# Interface substitutions in a nanobody designed against a DNA repair methyltransferase

The target is methylated-DNA--[protein]-cysteine S-methyltransferase from Eubacteriales.

Target sequence: MSFSDKKTASFADFQPAPLVWTFTTPNGWVGAARSEVGLMALTLPQPSLEECNCNLTWLGINNEFPVVPPEPGHVLYGLDQALNRYFSGEMVKLDFPVDWSVFTPFQQRVLQVVQGIRYGVLLSYGQVAALAGYPRAARAVGGALGANRILLVIPCHRVIRGDGTLGGFGCGLAWKESLLTIEGLHPGSNGRYTFA

Starting nanobody (VHH), numbered sequentially along the chain: EVQLLESGGGEVQPGGSLRLSCAASGFTVSIAVMSWYRQAPGKQREWVSTIRGGGLTDYAESVKGRFTISRDNAKNTLYLQMSSLRAEDTAVYYCARLVFRYDPSGEYVPKRVWGQGTLVTVKP

The two are predicted to dock like this:
């Protein structure tokens, strides 16, 4: 599920306008947007192209932006292959460039810490806050994670509560739990994740 | 349609071994994230082991070193080799696969598909 019950700001003021493309995975359609610098948006899999386009619109990517998939040799070219492997459960580095200008300075600091969370590792909101330089701002960190429009590549699903419970996720907790399962992370018998 | 059929359960003495099988249809086991779960009497279902793409495997701490998950792609079958069995391993064992479906509210969400289970009893 996308952010269908929330409306976010449009990218209409960016120059040059974002370039958009879609592709399939075993779990559905994924939509992406890029600038000359890198990714500006990336959706979770959606059940149809129509839902995928709706999800991109919810992330601020309107249907008037040019539809231009990356060409062979472009730094984003292999994104579809990487996500296909990721959703099969392979350990895949999603080291694709990000256009950080889509985020406020506070969001950038938080989301850059989150981008550094390795595959198979969990951090708490408080740990992210401390690493971002705001050790008493765990709640504000949650807000910055909610602003993440570049899902998976910025792995906000790897941030959980300090007590080992999931906390929140913009696309819903079923998605968060499932992404952790795909990455080999499971709660113990008490229903809580552990930090390694 | 995704279907999972577990087999290989039975009674065993402490320290014994069993191999559970999960025959799959409606999808290709080699590219799926697949798991074993178990449910002891009066307890909640708990995760045991997962096999992922690229041959990656994960184990609950309680079974590490004693259980091995594997798959046979030619037979489209998932296995759980259990050894050094203990009384606390007594449970119904379920094979599971993560699928993505609409829920009743109309949201597209991940959901587990389960088999019917196979009973493992470790004698006291």
């Amino acid at each position: 599920m996308s952010f269908s019950d929330k409306k976010t700001a449009s990218f209409a003021d960016f120059q040059p306008a974002p370039l958009v493309w879609t592709f399939t995975t075993p779990n559905g359609w994924v939509g992406a947007a890029r600038s000359e610098v890198g990714l500006m948006a990336l959706t979770l899999p959606q059940p149809s192209l129509e839902e995928c386009n709706c999800n991109l619109t919810w992330l601020g990517i309107n249907n008037e932006f040019p539809v231009v998939p990356p060409e062979p040799g472009h730094v984003l070219y292999g994104l579809d292959q990487a996500l296909n492997r990721y959703f099969s459960g392979e350990m895949v580095k999603l080291d694709f460039p990000v256009d950080w200008s889509v985020f406020t300075p506070f969001q950038q600091r938080v989301l850059q810490v989150v981008q550094g969370i390795r595959y198979g590792v969990l951090l708490s909101y408080g740990q992210v806050a401390a690493l971002a330089g705001y050790p008493r701002a765990a709640r504000a960190v949650g807000g910055a994670l909610g602003a993440n429009r570049i899902l998976l590549v910025i792995p906000c699903h790897r941030v959980i509560r300090g007590d080992g419970t999931l906390g929140g996720f913009g696309c819903g907790l079923a998605w968060k739990e499932s992404l952790l399962t795909i990455e080999g992370l499971h709660p113990g018998s008490n229903g809580r994740y552990t930090f390694a | 349609e995704v279907q999972l059929l577990e087999s290989g359960g039975g009674e065993v003495q402490p320290g014994g071994s069993l191999r559970l099988s999960c025959a799959a249809s409606g999808f290709t086991v080699s590219i799926a994230v697949m798991s074993w779960y178990r449910q002891a009497p009066g307890k909640q279902r708990e995760w045991v082991s997962t096999i992922r793409g690229g041959g990656l495997t994960d184990y609950a701490e309680s079974v590490k070193g004693r259980f091995t998950i594997s798959r046979d792609n030619a037979k489209n079958t998932l296995y759980l080799q259990m050894s050094s069995l203990r009384a606390e391993d007594t449970a119904v064992y379920y094979c599971a696969r993560l699928v993505f479906r609409y829920d009743p509210s109309g949201e597209y969400v991940p959901k587990r598909v389960w088999g019917q289970g196979t009973l493992v009893t470790v004698k006291p």

All structures here are predicted, and every binding outcome is computed from them rather than measured.

## CDR3 beside target residues 174 to 181

The first variant carries Val109Gly in the binder's CDR3, where the valine only grazes target Ala174 and Trp175. The result is a predicted gain over the starting design, and this variant becomes the baseline. Gly109 keeps a faint contact with Trp175, while binder Arg52 picks up a hydrogen bond to the backbone of target Ile182. The valine appears to contribute little, and glycine may let the loop settle more comfortably against the target.

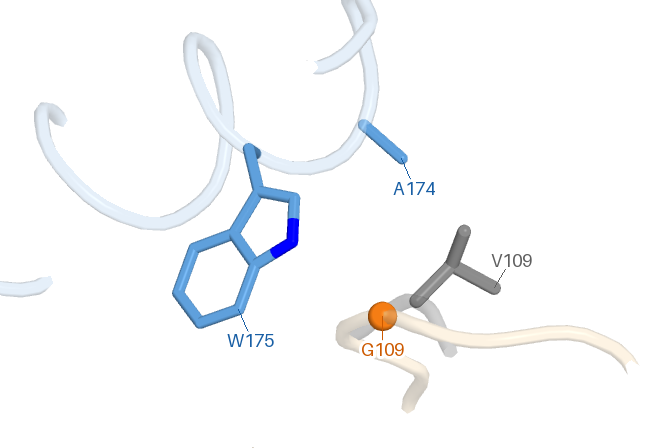
Val109Gly beside target Ala174 and Trp175, with the old side chain in gray, the new residue in orange and target residues in blue. Throughout, dashed lines are the polar contacts of just the one model drawn; some don't hold up in repeat predictions, and the text doesn't count them.

Arg112Ala shortens a CDR3 side chain that forms a salt bridge with target Glu177 and a hydrogen bond to target Thr181. It is predicted to be very damaging, and the baseline stands. Alanine makes no lasting contact with the target. The bond from binder Arg52 to target Ile182 also disappears, as does the contact of binder Pro110 with target Ala174. A long, positively charged side chain is probably needed to reach the glutamate on this helix.

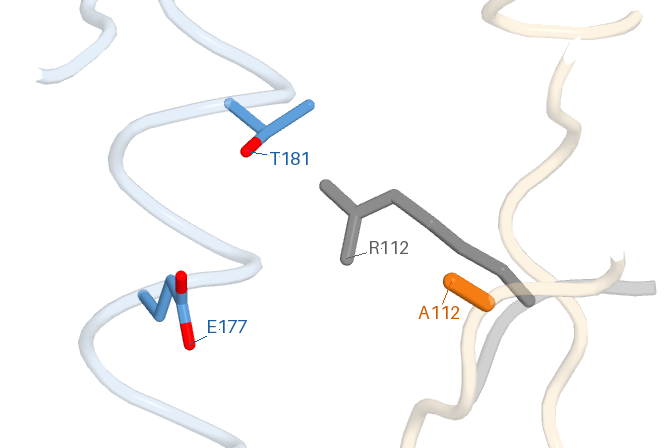
Arg112Ala with target Glu177 and Thr181.

## CDR2 and target residues 88 to 90

Gly53His adds an imidazole ring to a CDR2 residue whose backbone hydrogen-bonds to the backbone of target Ser88. A large predicted loss follows, so glycine stays. His53 preserves the backbone bond and also lies against target Ser88, Gly89 and Glu90, so the contacts alone do not explain the loss. A bulky ring may be hard to accommodate where the backbones approach so closely, or the turn may need a conformation that glycine adopts more easily.

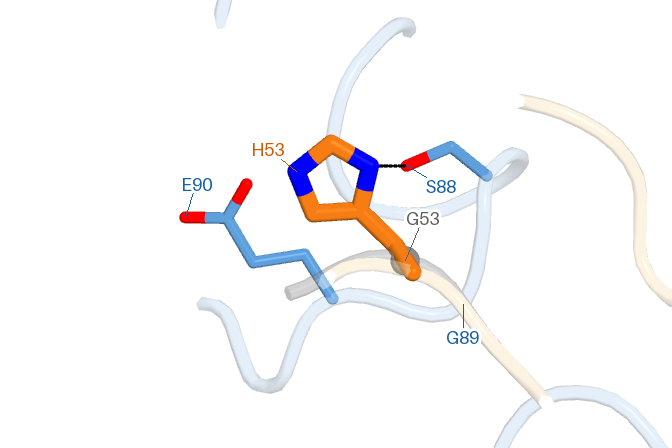
Gly53His with target Ser88, Gly89 and Glu90.

One position along the binder, Gly54Pro replaces a glycine that just brushes target Glu90. The substitution is predicted to be tolerated, with essentially no change, and is not carried forward. The proline ring rests more fully against Glu90 without evident benefit. This position seems able to accept a much more constrained backbone.

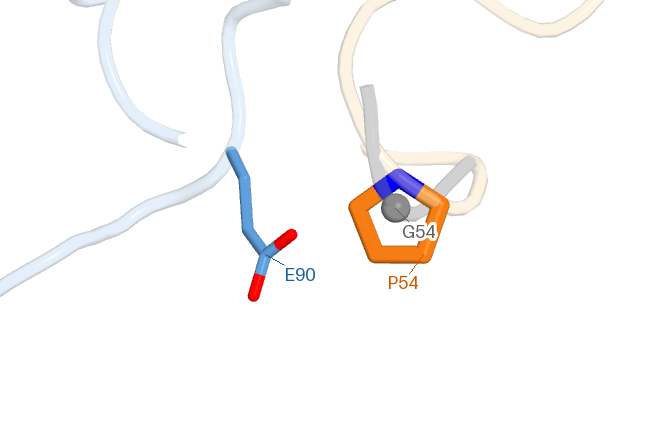
Gly54Pro next to target Glu90.

Arg52Phe puts an aromatic ring in place of a CDR2 arginine. In the baseline, that arginine hydrogen-bonds to target Tyr119 and to the backbones of target Gly89 and Ile182, and it lies against Gly89 and Gly184. The variant is predicted to be very harmful and is set aside. The nanobody cannot be placed reliably on the target, so no new contacts can be described. Phenylalanine lacks the hydrogen-bond donors of the guanidinium group, which plausibly anchor this loop.

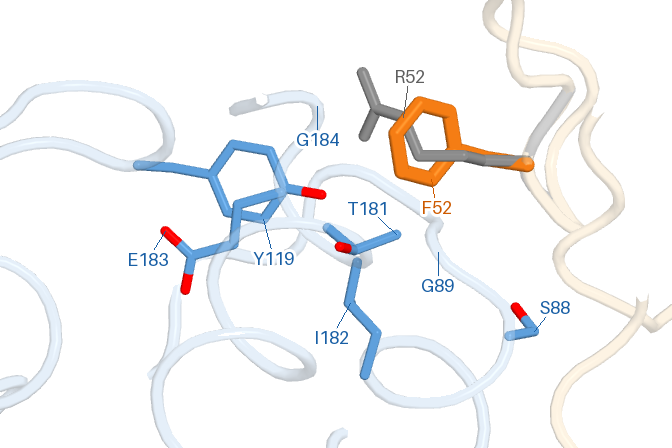
Arg52Phe, laid onto the baseline's pose, among target Ser88, Gly89, Tyr119 and residues Thr181 to Gly184.

## CDR3 residues 98 to 101 and nearby CDR1

Arg101Gly removes a CDR3 side chain that has no persistent contact with the target. It is predicted to be advantageous and joins Val109Gly in the baseline. Gly101 makes no lasting contact either, but other residues of the loop change theirs. Binder Tyr102 gains a hydrogen bond to target Glu51, and the backbone of binder Tyr108 gains one to target Trp175, while binder Pro110 loses contact with target Ala174. The benefit is probably indirect, arising from a more flexible loop or from the removal of an unhelpful charge.

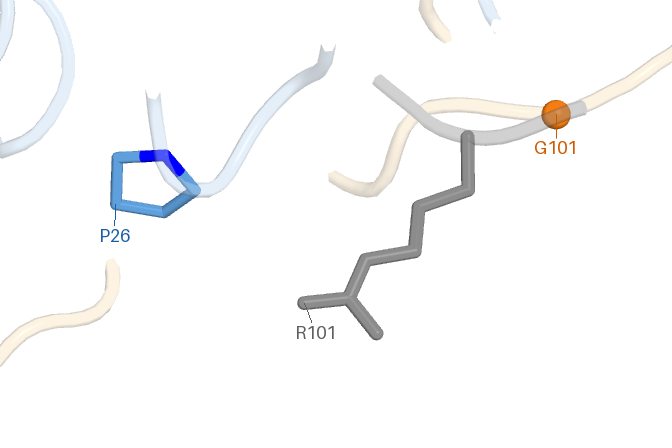
Arg101Gly with target Pro26.

Leu98Trp enlarges a CDR3 residue that sits against target Ser178 and Ile182. The predicted effect is neutral, and the baseline keeps leucine. Trp98 spreads across target Glu177, Ser178 and Thr181 and hydrogen-bonds to Thr181. Binder Val33, Thr50 and Pro110 gain contacts with target Ile182, His186 and Ala174, respectively. Against that, binder Asp58 parts from target Gly184, binder Phe100 parts from target Phe87, and binder Tyr108 loses its bond to target Trp175. The larger ring seems to redistribute contacts, with gains and losses roughly cancelling.

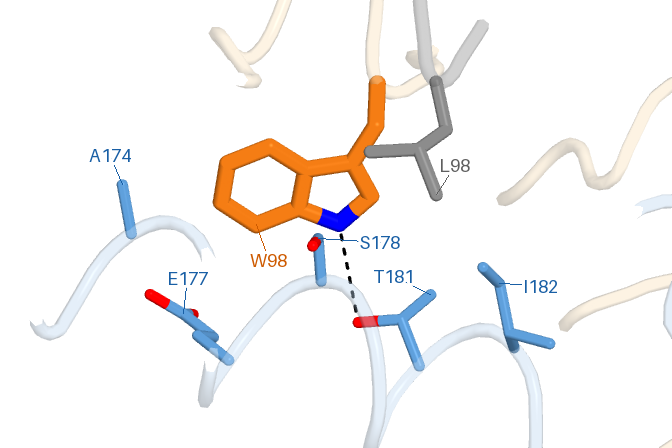
Leu98Trp with target Ala174, Glu177, Ser178, Thr181 and Ile182.

Ile31Ser/Phe100Leu alters two binder loops at once. Ile31 in CDR1 has only a glancing contact with target Ser88, whereas Phe100 in CDR3 rests against target Asn27, Phe87 and Trp175. Together the substitutions give a predicted gain, and both enter the baseline.

Ser31 has no stable partner on the target. Leu100 keeps the phenylalanine's partners and adds target Ile182, binder Leu98 reaches target Thr181, and binder Pro110 returns to target Ala174. Hydrogen bonds are lost from binder Thr50, Tyr102 and Tyr108 to target His186, Glu51 and Trp175, respectively. A branched aliphatic side chain may fit this largely hydrophobic patch better than a flat ring, but the gain cannot be assigned to either substitution alone.

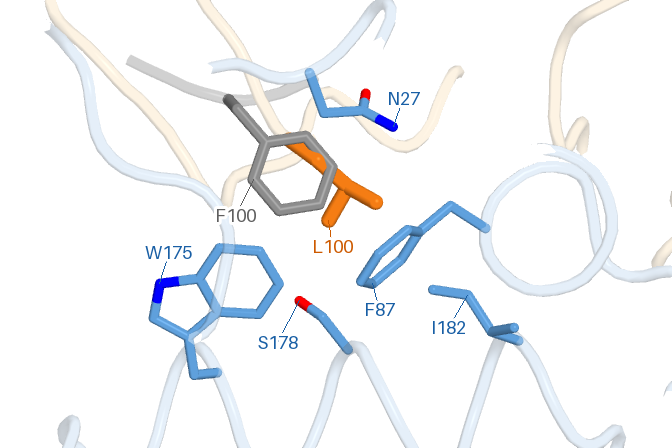
Phe100Leu among target Asn27, Phe87, Trp175, Ser178 and Ile182.

Leu100Ile moves the branch point of the binder side chain that now touches target Asn27, Phe87, Trp175 and Ile182. It is predicted to be harmless but no better, so leucine is retained. Ile100 has the same partners and adds a hydrogen bond from its backbone to Asn27, and binder Thr50 recovers its bond to target His186. The patch appears to accept either isomer, consistent with their matching size and similar hydrophobicity.

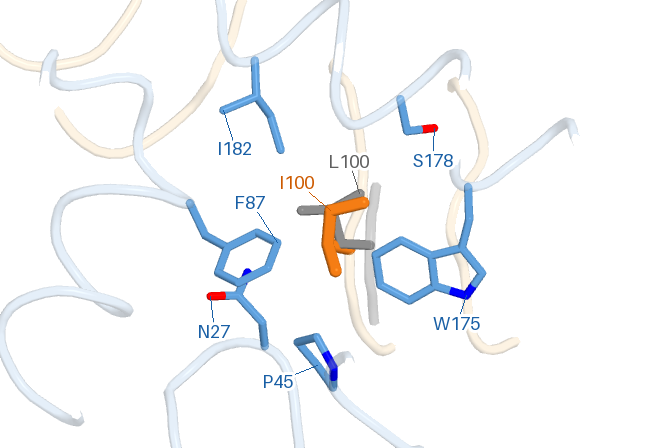
Leu100Ile among target Asn27, Pro45, Phe87, Trp175, Ser178 and Ile182.

## CDR2 and CDR3 along target residues 174 to 186

Arg112Leu places a hydrophobic side chain where the binder's arginine pairs with target Glu177 and hydrogen-bonds to target Thr181. The predicted loss is large, and the baseline is unchanged. Leu112 finds no steady partner. Binder Thr50 gains a hydrogen bond to target His186, but binder Leu56, Leu98 and Leu100 lose contact with target Glu90, Thr181 and Phe87, respectively. Because leucine and alanine both fare so poorly, nonpolar bulk seems unable to replace the arginine's reach, charge and hydrogen bonding.

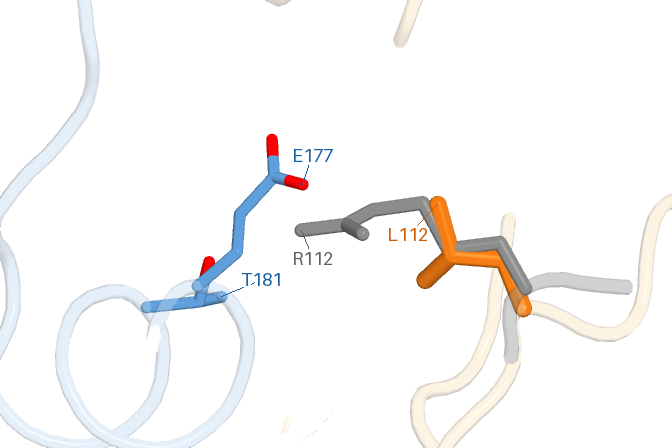
Arg112Leu with target Glu177 and Thr181.

Arg52Tyr introduces a ring bearing a hydroxyl group into CDR2. The arginine it replaces lies against target Gly89 and hydrogen-bonds to target Tyr119 and the backbones of Gly89 and Ile182. This variant is predicted to be highly damaging and is not kept. Tyr52 touches Gly89 and Ile182, but its hydrogen bonds go to the backbones of target Thr181 and Gly184. Binder Leu56 and Asp58 also lose their respective contacts with target Glu90 and Gly184. The new bonds all lie on one stretch of the target, so they may not make up for the way arginine bridges separate segments.

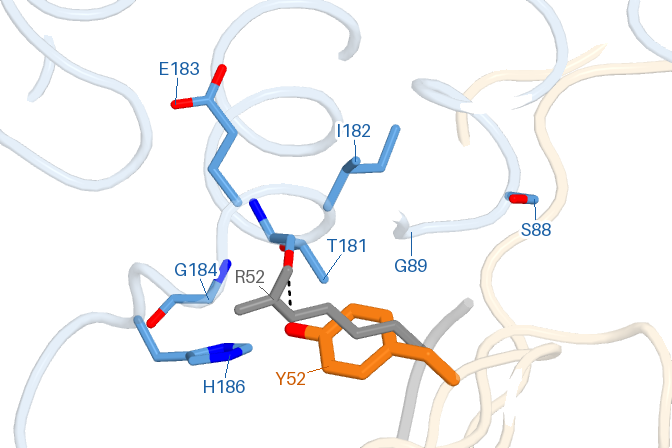
Arg52Tyr among target Ser88, Gly89, residues Thr181 to Gly184, and His186.

Asp58Glu/Pro110Met lengthens an acidic CDR2 residue that touches target Gly184 and replaces a CDR3 proline seated on target Ala174 and Trp175. The pair produces a large predicted loss, and neither substitution is adopted. Glu58 contacts both Gly184 and target His186. Met110 keeps Trp175 but exchanges Ala174 for target Ser178, to which its backbone also hydrogen-bonds. Binder Thr50 gains contact with His186, while binder Leu56 and Leu100 separate from target Glu90 and Phe87. Removing the proline ring may loosen CDR3, although this variant cannot distinguish that effect from the effect of Glu58.

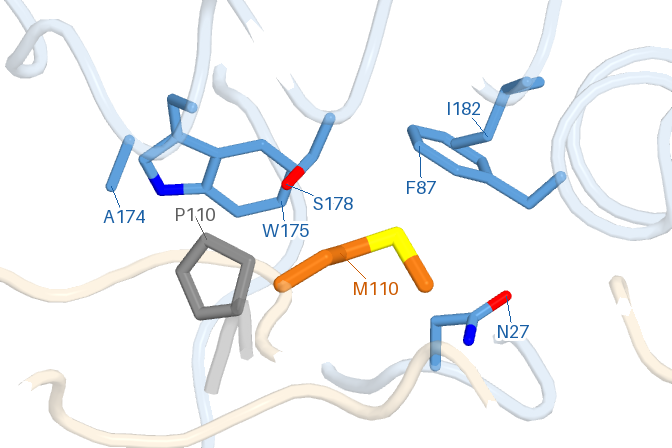
Pro110Met with target Asn27, Phe87, Ala174, Trp175, Ser178 and Ile182.

Arg52Asn puts a short, neutral amide in place of the binder arginine that links target Gly89, Tyr119 and Ile182. It is predicted to be very harmful, and arginine stays. Asn52 still touches Gly89 and bonds to its backbone, but the bonds to Tyr119 and Ile182 are gone. Binder Leu56 and Asp58 again lose target Glu90 and Gly184. Taken with the phenylalanine and tyrosine variants, this suggests that neither bulk nor polarity is sufficient, and that the site favors arginine's combination of length, charge and hydrogen-bond donors.

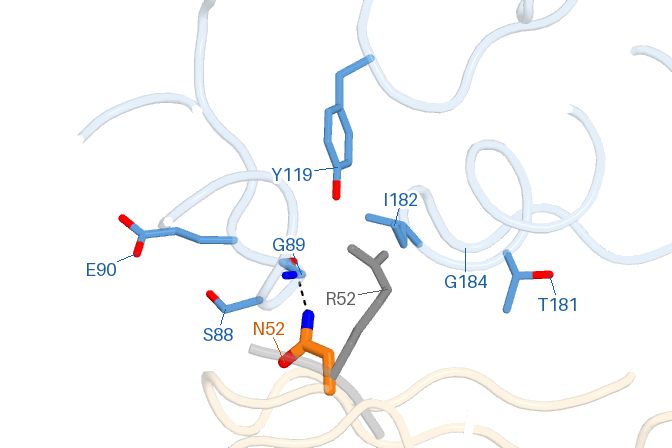
Arg52Asn with target Ser88, Gly89, Glu90, Tyr119, Thr181, Ile182 and Gly184.

Pro110Val exchanges the binder proline on target Ala174 and Trp175 for a nonpolar residue of similar size. The outcome is a large predicted loss, leaving the baseline as it is. Like methionine, Val110 contacts Trp175 and target Ser178, hydrogen-bonds to Ser178 through its backbone, and gives up Ala174. Binder Leu56, Leu98 and Leu100 lose contact with target Glu90, Ser178 and Phe87, respectively. Here the proline is the only residue changed, which supports the inference that its ring holds CDR3 in a shape suited to the target helix.

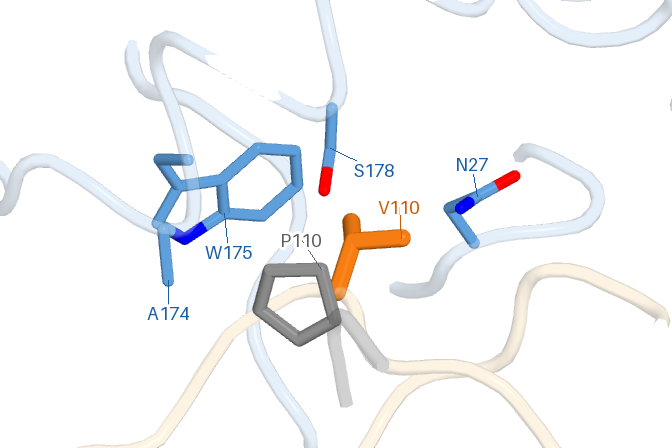
Pro110Val with target Asn27, Ala174, Trp175 and Ser178.

Gly53Ser/Leu100Met adds a small side chain to the CDR2 glycine that bonds to the backbone of target Ser88. It also replaces the CDR3 leucine that touches target Asn27, Phe87, Trp175 and Ile182. The combination is predicted to be very damaging and is not carried forward.

Ser53 keeps the backbone bond and contacts Ser88 and target Glu90, while Met100 retains only Asn27 and Trp175. Binder Arg52 trades its bond to the backbone of target Gly89 for one to that of target Glu183, and binder Leu56 and Leu98 lose target Glu90 and Thr181. Either substitution could be responsible: serine may disturb the CDR2 turn, as histidine possibly does, and methionine seems to cover the hydrophobic patch less completely.

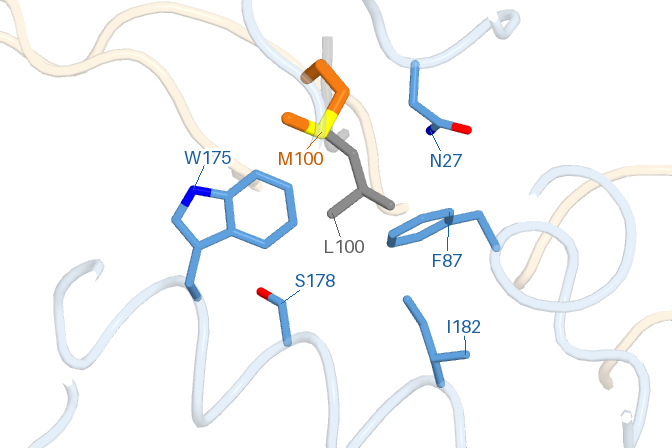
Leu100Met among target Asn27, Phe87, Trp175, Ser178 and Ile182.

## The whole interface

The best design overall is Ile31Ser/Phe100Leu/Arg101Gly/Val109Gly. It shows a large predicted gain over the starting design, and its interface is modelled with confidence.

Final sequence: EVQLLESGGGEVQPGGSLRLSCAASGFTVSSAVMSWYRQAPGKQREWVSTIRGGGLTDYAESVKGRFTISRDNAKNTLYLQMSSLRAEDTAVYYCARLVLGYDPSGEYGPKRVWGQGTLVTVKP

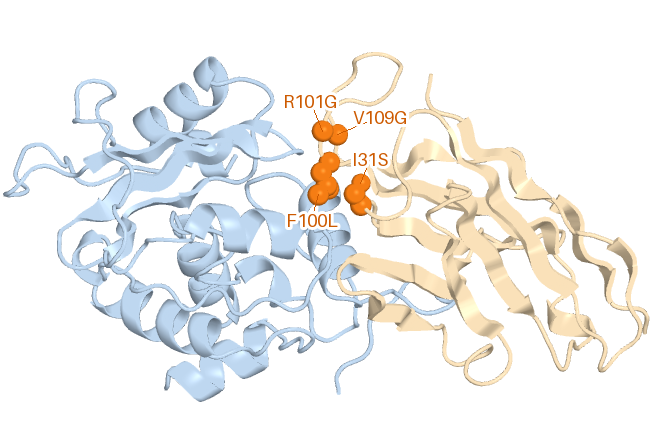
The final complex, with the target in pale blue, the binder in pale orange and the side chains that differ from the start as orange spheres.

The predictions favor a binder anchored by two arginines. Arg52 connects target Tyr119 with the backbones of target Gly89 and Ile182, and Arg112 engages target Glu177 and Thr181. They also favor proline at binder position 110, against target Ala174 and Trp175, and glycine at position 53, beside the backbone of target Ser88. At position 100, leucine or isoleucine suits the patch formed by target Asn27, Phe87, Trp175 and Ile182.

Glycine is preferred at binder positions 101 and 109, where the original side chains make little or no contact. Position 54 accepts glycine or proline, and position 98 accepts leucine or tryptophan. In the model, binder Trp47 also meets target His186, binder Leu56 covers target Glu90 and Met91, and binder Tyr102 and Tyr108 lie against target Pro47, but no variant tests these positions.

The predictions argue against aromatic or short polar residues at binder position 52, nonpolar residues at 112, added bulk at 53 and replacement of Pro110. They give little reward for extra contacts alone, and favor keeping the anchors intact while trimming CDR3 side chains that contribute little.